Biochemist: The target is a winged helix-turn-helix transcriptional regulator from unclassified Theionarchaea, or possibly one domain of it: MTEKEEEECIKILHSKPSWKMLKYLFQNGTARYKDFTLFASTYTLNKRLKEFLKYNLIQHRFVKADTRKEWYELTDKGREIFLLLRKTIAIMEEKEEDEITGKNVISEK

The starting binder is an antibody Fv: VH: EVQLVESGGGLVQPGGSLRLSCAASGFTIEDYYIHWVRQAPGKGLEWVGAIRPIVDETNYADSVKGRFTISADTSKNTAYLQMNSLRAEDTAVYYCARSLRPNSKDAIAYWGQGTLVTVSS VL: DIQMTQSPSSLSASVGDRVTITCRASQVVLLLLAWYQQKPGKAPKLLIYAAFLLQSGVPSRFSGSGSGTDFTLTISSLQPEDFATYYCQQDRSSPWTFGQGTKVEIK

Predicted starting complex, target first:
């Protein structure tokens, strides 16, 4: 993997619309295009959707018997990446006090 | 407000068949994975299978594959477990349960009360 | 299939003790692991999902850690209502297998 490829992935994942779109999908399971329109401009949304599809973070699904039932959803890869991002945030939010408490508990036991 | 109610359990002879129902309320089953999990008396939990009703995709444990069929009727907001060729080792309390989030393979958050199936001569 | 092995199979503890239960997956499951509590005659109750996320309504004395293949459920100060059987489950790939359970008993 080149440095350029790493930077592309980081840019995709670190944008505010990307986080909001992935979080929405994780929490609600599915989304139509309309559900994303509150998160960013049409240009930004179209770019993010294209990038998410390119990296197989989301997929477009539909029910053949009812074409009104179409949506975007996280792939297995997309779900795993979202959870890793959420774990990263949880680690960043850990306080020095929590770390000291954990060390003290380990030391006393 | 999310509720799942199993029914259809009972006594059945080896080789027999039984259909369990899982009536859901407080949510639309089409939007969630619905799981069947069983527990033999005094034993641990065993995942039996799951359905994703919106696309009619099913998965089964090896121990029941070919004998059990999971289905859903979204118009009745009800899932079913059809059990055929029953064996003594299928004796268990059967739970139906819902995934934590819509369209998510993650943890099983909402459980019914269970229905007992006894396979005995 | 991914096998889930819990340790110990049972333990005895007193109210106030710190209790640690471990779960090992035979294959990598990343963060895709849940913990459940079950009391006799009751349906299981979800405690932890995604290895470290606490389910709504679950007391903060419960915590989960680990990733990959090795996972831990910790009860920081055991309470009378925590005497139960605990199960882990991987939800990365079908079949979504449970561990064999760990029974926590009063000493």
């Amino acid at each position: 993997m080149t440095e350029k490829e790493e930077e592309e992935c980081i840019k995709i994942l670190h944008s505010k619309p990307s986080w909001k779109m992935l979080k929405y999908l994780f929490q609600n399971g599915t989304a139509r295009y309309k559900d994303f329109t509150l998160f960013a401009s049409t240009y930004t949304l179209n770019k993010r959707l294209k990038e998410f599809l390119k990296y197989n973070l989301i997929q477009h699904r539909f029910v053949k018997a009812d074409t009104r039932k179409e949506w975007y959803e996280l792939t297995d890869k997309g779900r795993e990446i979202f959870l890793l991002l959420r774990k990263t945030i949880a680690i960043m939010e850990e306080k020095e006090e929590d770390e000291i408490t954990g060390k003290n508990v380990i030391s006393e036991k | 407000e999310v509720q799942l109610v199993e029914s259809g359990g009972g006594l059945v002879q080896p080789g027999g068949s039984l259909r369990l129902s899982c009536a859901a309320s407080g949510f639309t089953i089409e939007d969630y994975y619905i799981h069947w999990v069983r527990q033999a008396p005094g034993k641990g939990l065993e995942w039996v299978g799951a359905i994703r009703p919106i696309v009619d995709e099913t998965n089964y444990a090896d121990s029941v594959k070919g004998r059990f069929t999971i289905s859903a009727d979204t118009s009745k907001n009800t899932a079913y477990l059809q059990m055929n060729s029953l064996r003594a080792e299928d004796t268990a309390v059967y739970y139906c349960a819902r995934s934590l989030r819509p369209n998510s393979k993650d943890a099983i958050a909402y459980w019914g009360q269970g229905t007992l199936v006894t396979v005995s001569s | 299939d991914i096998q889930m092995t819990q340790s110990p199979s049972s333990l005895s503890a007193s109210v106030g003790d710190r209790v640690t239960i471990t779960c090992r997956a035979s294959q990598v499951v990343l963060l895709l692991l849940a913990w459940y509590q079950q009391k006799p005659g009751k349906a299981p109750k979800l405690l932890i999902y995604a290895a470290f996320l606490l389910q709504s309504g679950v007391p903060s004395r419960f915590s989960g850690s680990g990733s990959g293949t090795d996972f831990t459920l910790t009860i920081s100060s055991l309470q009378p209502e925590d005497f139960a059987t605990y199960y882990c489950q991987q939800d990365r790939s079908s079949p979504w297998t449970f561990g064999q359970g760990t029974k926590v008993e009063i000493k």

Where do they meet?

Structural biologist: The structures are computer models and the binding effects are predicted from them, so neither is measured. Numbering runs sequentially along each chain. Antibody residues carry VH or VL, and all others are the target's.

The VH CDR-H2 loop faces a patch of strands, where VH I54 and VH V55 rest on W71. VH E57 forms a salt bridge with R61, and VH R52 forms one with E73 despite lying near the positive R61. CDR-H3 runs along F26, N28, G29 and T30, and VH K105 pairs with D76. VL covers a helix from R79 to K87, largely with hydrophobic side chains, while VL R92 pairs with E80.

Biochemist: With that design as the reference, what does VH D106->Y + VL L53->Q do?

Structural biologist: It comes out behind in the prediction. In CDR-H3, VH D106 only grazes R79, whereas the tyrosine lies against it and hydrogen-bonds to D76. In CDR-L2, the glutamine replaces packing against R86 with a hydrogen bond. A backbone hydrogen bond linking VL D91 to R79 disappears, so the new polar contacts may not repay what is lost.

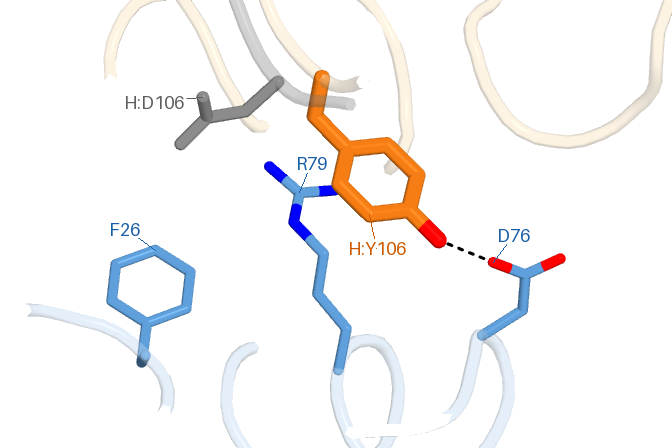
VH D106->Y beside target F26, D76 and R79, with the old side chain gray, the new one orange and target residues blue. Dashes in these pictures mark polar contacts in a single prediction; some don't hold up in repeat predictions, and the text doesn't count them.

Biochemist: What about VH V55->Y + VL R92->M?

Structural biologist: That variant is predicted to diminish binding. The valine touches only W71, while the tyrosine also reaches R61 and E73 and hydrogen-bonds to W71 and E73. But the methionine in CDR-L3 gives up the E80 salt bridge and finds no lasting partner. The antibody shifts, parting VL L32 from E80 and breaking the bond between VL D91 and R79. The VL losses plausibly outweigh the VH gains.

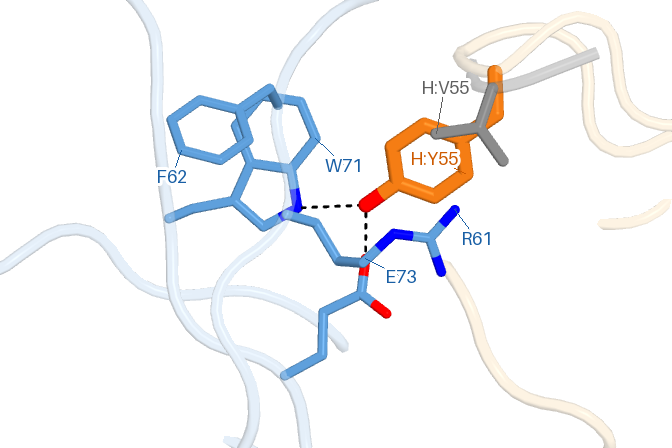
VH V55->Y with target R61, F62, W71 and E73.

Biochemist: And VH D106->S + VL Y49->F + VL F52->L?

Structural biologist: It is expected to be a much weaker binder. In the reference, VL F52 in CDR-L2 lies against R86 and K87, VH D106 skims R79, and the framework residue VL Y49 has no consistent contact. Losing the aromatic ring at VL 52 could matter, but the variant cannot be placed reliably on the target, so there are no new contacts to explain the result.

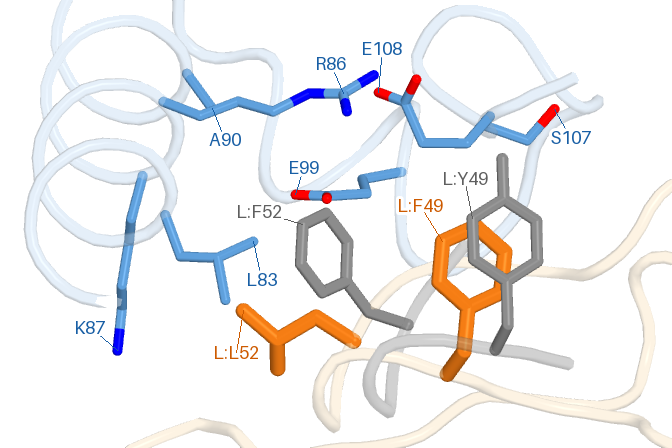
VL F52->L and VL Y49->F with target L83, R86, K87, A90 and neighbors.

Biochemist: How does VH E30->G + VH R52->S + VH P102->N fare?

Structural biologist: It is computed to be strongly unfavorable. VH E30 in CDR-H1 has no regular partner, but the other edits remove the arginine that pairs with E73 and the proline that sits against N28. Proline also restrains a loop's backbone. Again the modelled arrangement is too uncertain to show which loss matters.

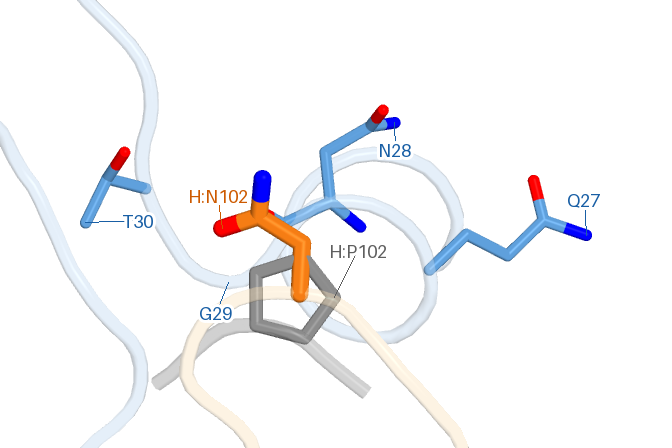
VH P102->N with target Q27, N28, G29 and T30.

Biochemist: What happens with VL L53->Y alone?

Structural biologist: The prediction puts it behind the reference. The tyrosine keeps the leucine's contact with R86, adds L83 and I106, and hydrogen-bonds to the backbone of L83 and K87. Meanwhile VL L31 loses touch with K87. The larger ring may disturb nearby packing, though the contacts alone don't account well for the decline.

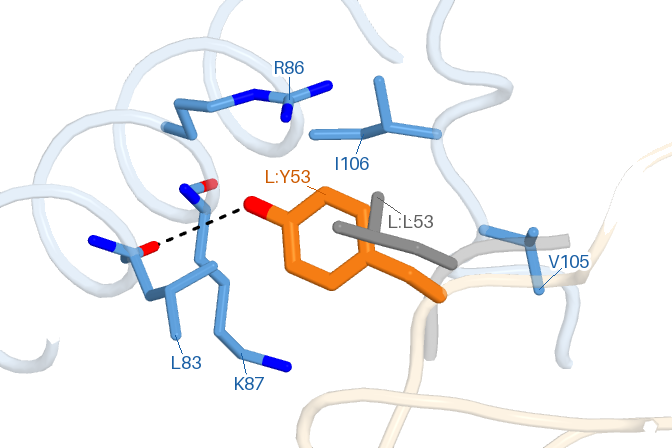
VL L53->Y with target L83, R86, K87, V105 and I106.

Biochemist: And VH R52->Y + VL R92->K?

Structural biologist: This pair is expected to give a weaker binder, so the starting design remains the reference. The lysine preserves the E80 salt bridge, but the tyrosine merely brushes E73, where the arginine supplies a complementary charge. The antibody repositions, and VH K105 gains a backbone hydrogen bond with R79. Losing the E73 pairing seems the likelier cost, although neither edit is isolated.

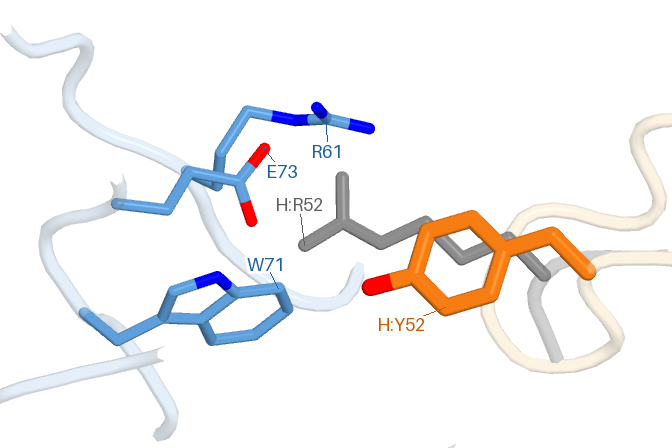
VH R52->Y with target R61, W71 and E73.

Biochemist: What does VH I54->L + VH S104->N + VL L30->M do?

Structural biologist: It comes out ahead in the prediction and becomes the reference. VH L54 rests on W71 as the isoleucine does. VH S104 hardly reaches R79, whereas the longer asparagine hydrogen-bonds to the backbone of F26. In CDR-L1, the methionine trades packing on E80 for faint contact with E80 and L84. Anchoring CDR-H3 to the target's backbone is a plausible benefit, but the three edits share the result.

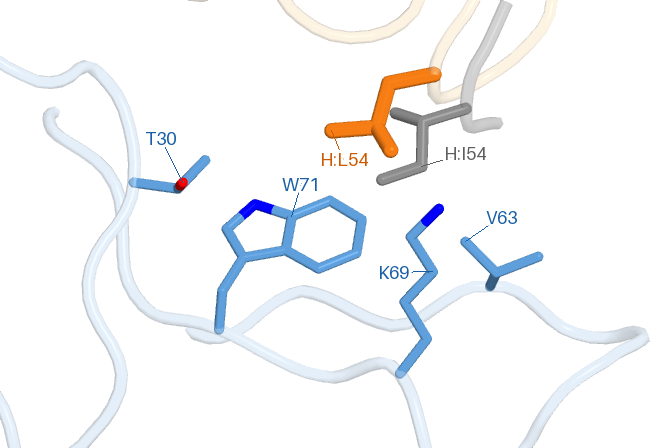
VH I54->L with target T30, V63, K69 and W71.

Biochemist: From there, what about VH R101->L + VL L32->M?

Structural biologist: Together they are predicted to boost binding, and both carry forward. VH R101 touches F26 and Q27, while the leucine keeps only F26, a natural partner for a nonpolar side chain. In CDR-L1, VL 32 goes from contacting R79 and E80 to contacting E80 and L83, and VL L31 lets go of K87. Better hydrophobic matching at F26, L83 or both may explain the gain.

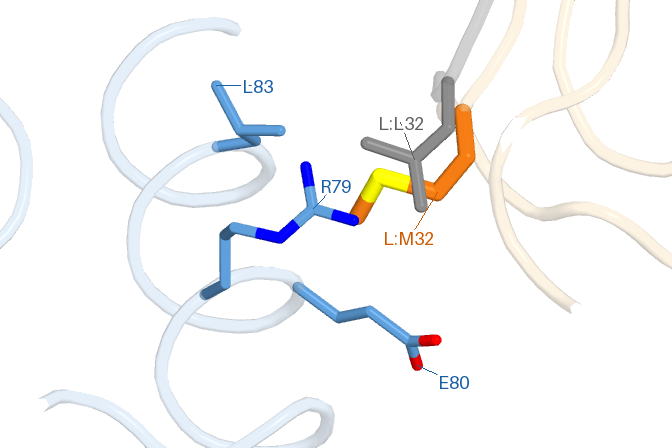
VL L32->M with target R79, E80 and L83.

Biochemist: How about VH P53->A?

Structural biologist: Predicted binding is essentially unchanged, and the reference keeps its proline. Neither residue engages the target consistently, which suggests that this CDR-H2 position tolerates a small replacement.

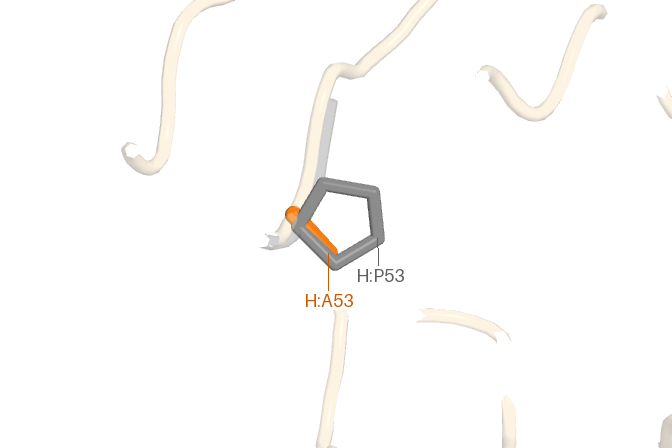
VH P53->A, with no target residue near enough to show.

Biochemist: And VH R52->Y + VH N104->M + VL M30->N?

Structural biologist: That combination is computed to be unfavorable. The tyrosine loses the E73 salt bridge and only grazes T30. VH M104 leans on R79 but lacks the asparagine's bond to the F26 backbone. VL N30 does turn a faint contact with E80 into packing and a hydrogen bond. As the antibody shifts, VH N103 also gains hydrogen bonds with G29, E73 and R79. These additions apparently don't replace the two lost anchors.

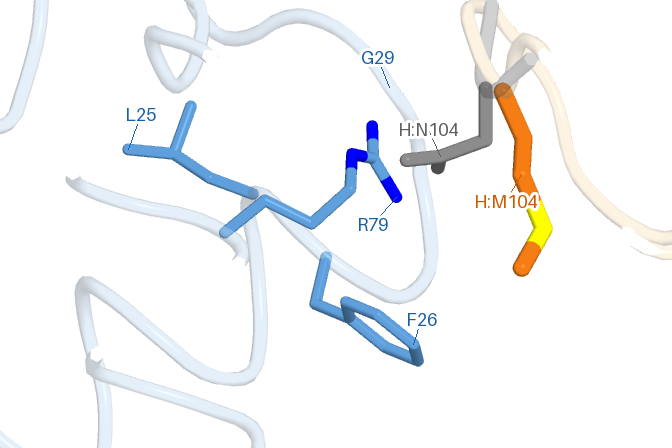
VH N104->M with target L25, F26, G29 and R79.

Biochemist: What comes of VH L54->F + VH P102->L + VH N103->K?

Structural biologist: It falls far behind in the prediction. All three positions keep their partners: W71 for VH 54, N28 for VH 102, and G29 and T30 for VH 103. The phenylalanine adds packing and a backbone hydrogen bond with K69, and the leucine's backbone bonds to that of G29. Elsewhere, VH V55 reaches V63 and VL M30 settles against E80. These contacts don't explain the drop. Losing proline's rigidity is one conjecture.

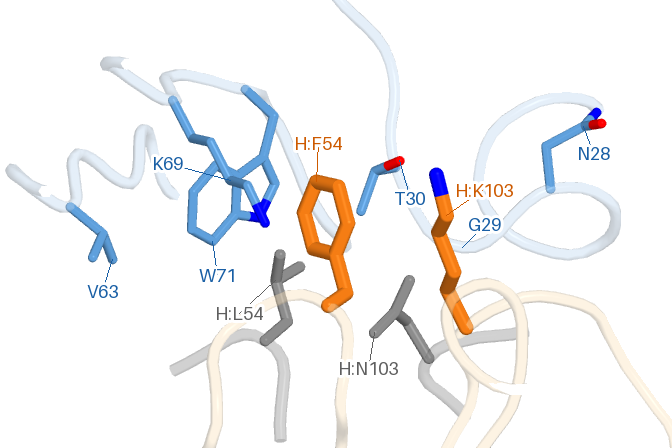
VH L54->F and VH N103->K with target N28, G29, T30, V63, K69 and W71.

Biochemist: What about VH R52->S + VH V55->T + VL Y49->K?

Structural biologist: It is predicted to diminish binding sharply. The short, neutral serine loses E73, and the more polar threonine loses the valine's contact with W71. The framework lysine just reaches F26, where the tyrosine has no stable contact. The antibody moves, and VL M30 comes against E80. CDR-H2 seems to lose much of its hold on the strands.

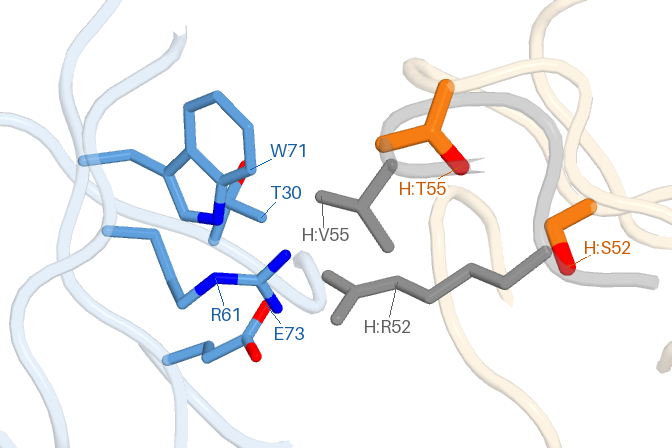
VH R52->S and VH V55->T with target T30, R61, W71 and E73.

Biochemist: And VL M32->I + VL F52->Q?

Structural biologist: A much weaker binder is expected. The shorter, branched isoleucine keeps E80 but misses L83. VL F52 spans R86, K87 and A90 in this reference, whereas glutamine retains only K87. Both edits reduce nonpolar coverage of the helix, a likely cost that cannot be divided between them.

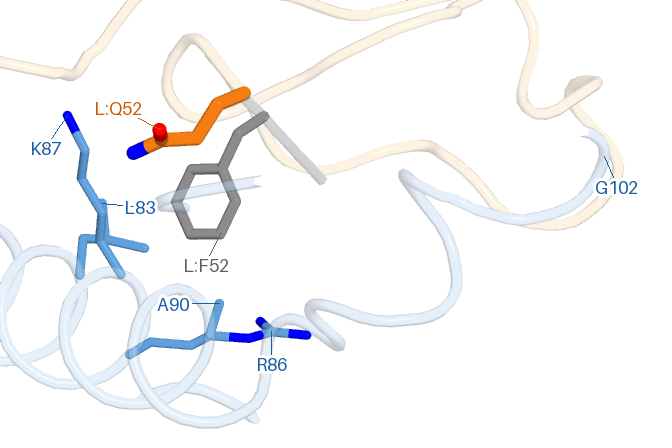
VL F52->Q with target L83, R86, K87, A90 and G102.

Biochemist: What does VH D106->L do by itself?

Structural biologist: It is computed to be favorable and joins the reference. The aspartate scarcely meets F26 and R79, while the leucine nestles against F26, R79 and L83. Here the credit belongs to one edit. An aromatic ring, a leucine and the aliphatic stretch of an arginine probably make a better home for a hydrocarbon than for a carboxylate. The earlier tyrosine and serine are bulkier and more polar, respectively, though each comes with other edits.

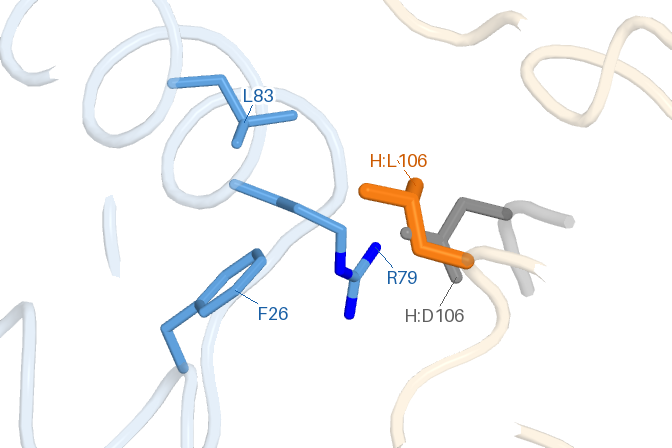
VH D106->L with target F26, R79 and L83.

Biochemist: How does VH L101->K + VH N104->S + VL M32->F compare?

Structural biologist: It comes out far behind in the prediction. The lysine still touches F26 but brings a charge. The serine loses the asparagine's hydrogen bonds to the F26 backbone and to R79, which it now only brushes. The phenylalanine keeps the methionine's current partners, R79, E80 and L83. VL M30 gains packing on E80, yet VL R92 loses its salt bridge there and VL F52 leaves A90. The missing polar links offer the simplest interpretation.

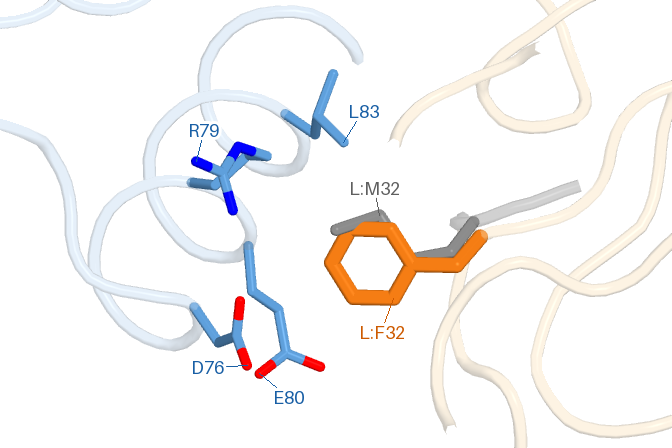
VL M32->F with target D76, R79, E80 and L83.

Biochemist: Which design is best overall?

Structural biologist: The one carrying VH I54->L + VH R101->L + VH S104->N + VH D106->L + VL L30->M + VL L32->M. It is expected to be a much stronger binder than the start, and its interface is modelled with confidence. Its sequence is: VH: EVQLVESGGGLVQPGGSLRLSCAASGFTIEDYYIHWVRQAPGKGLEWVGAIRPLVDETNYADSVKGRFTISADTSKNTAYLQMNSLRAEDTAVYYCARSLLPNNKLAIAYWGQGTLVTVSS VL: DIQMTQSPSSLSASVGDRVTITCRASQVVMLMLAWYQQKPGKAPKLLIYAAFLLQSGVPSRFSGSGSGTDFTLTISSLQPEDFATYYCQQDRSSPWTFGQGTKVEIK

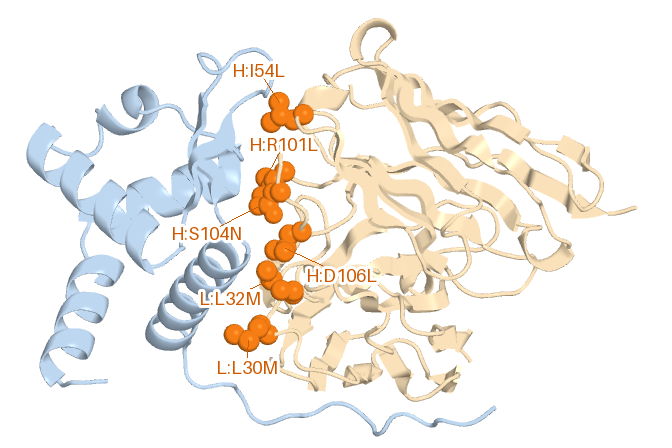
The whole final complex, with the target pale blue, the binder pale orange and side chains that differ from the start as orange spheres.

Biochemist: So what does this target want from a binder?

Structural biologist: The predictions favor nonpolar side chains around F26 and L83: most clearly leucine at VH 106, along with leucine at VH 101 and methionine at VL 32. Along the helix they favor phenylalanine at VL 52 and leucine at VL 53, and on W71, aliphatic residues at VH 54 and VH 55.

Around that packing, they favor arginine at VH 52 for E73, a positive charge at VL 92 for E80, asparagine at VH 104 for the F26 backbone and R79, and proline at VH 102 against N28. They disfavor variants that remove those anchors or thin the packing on the helix, and extra contacts from a larger aromatic ring are no assurance of a gain. Most of these preferences come from grouped edits, so they are less certain position by position than as a set.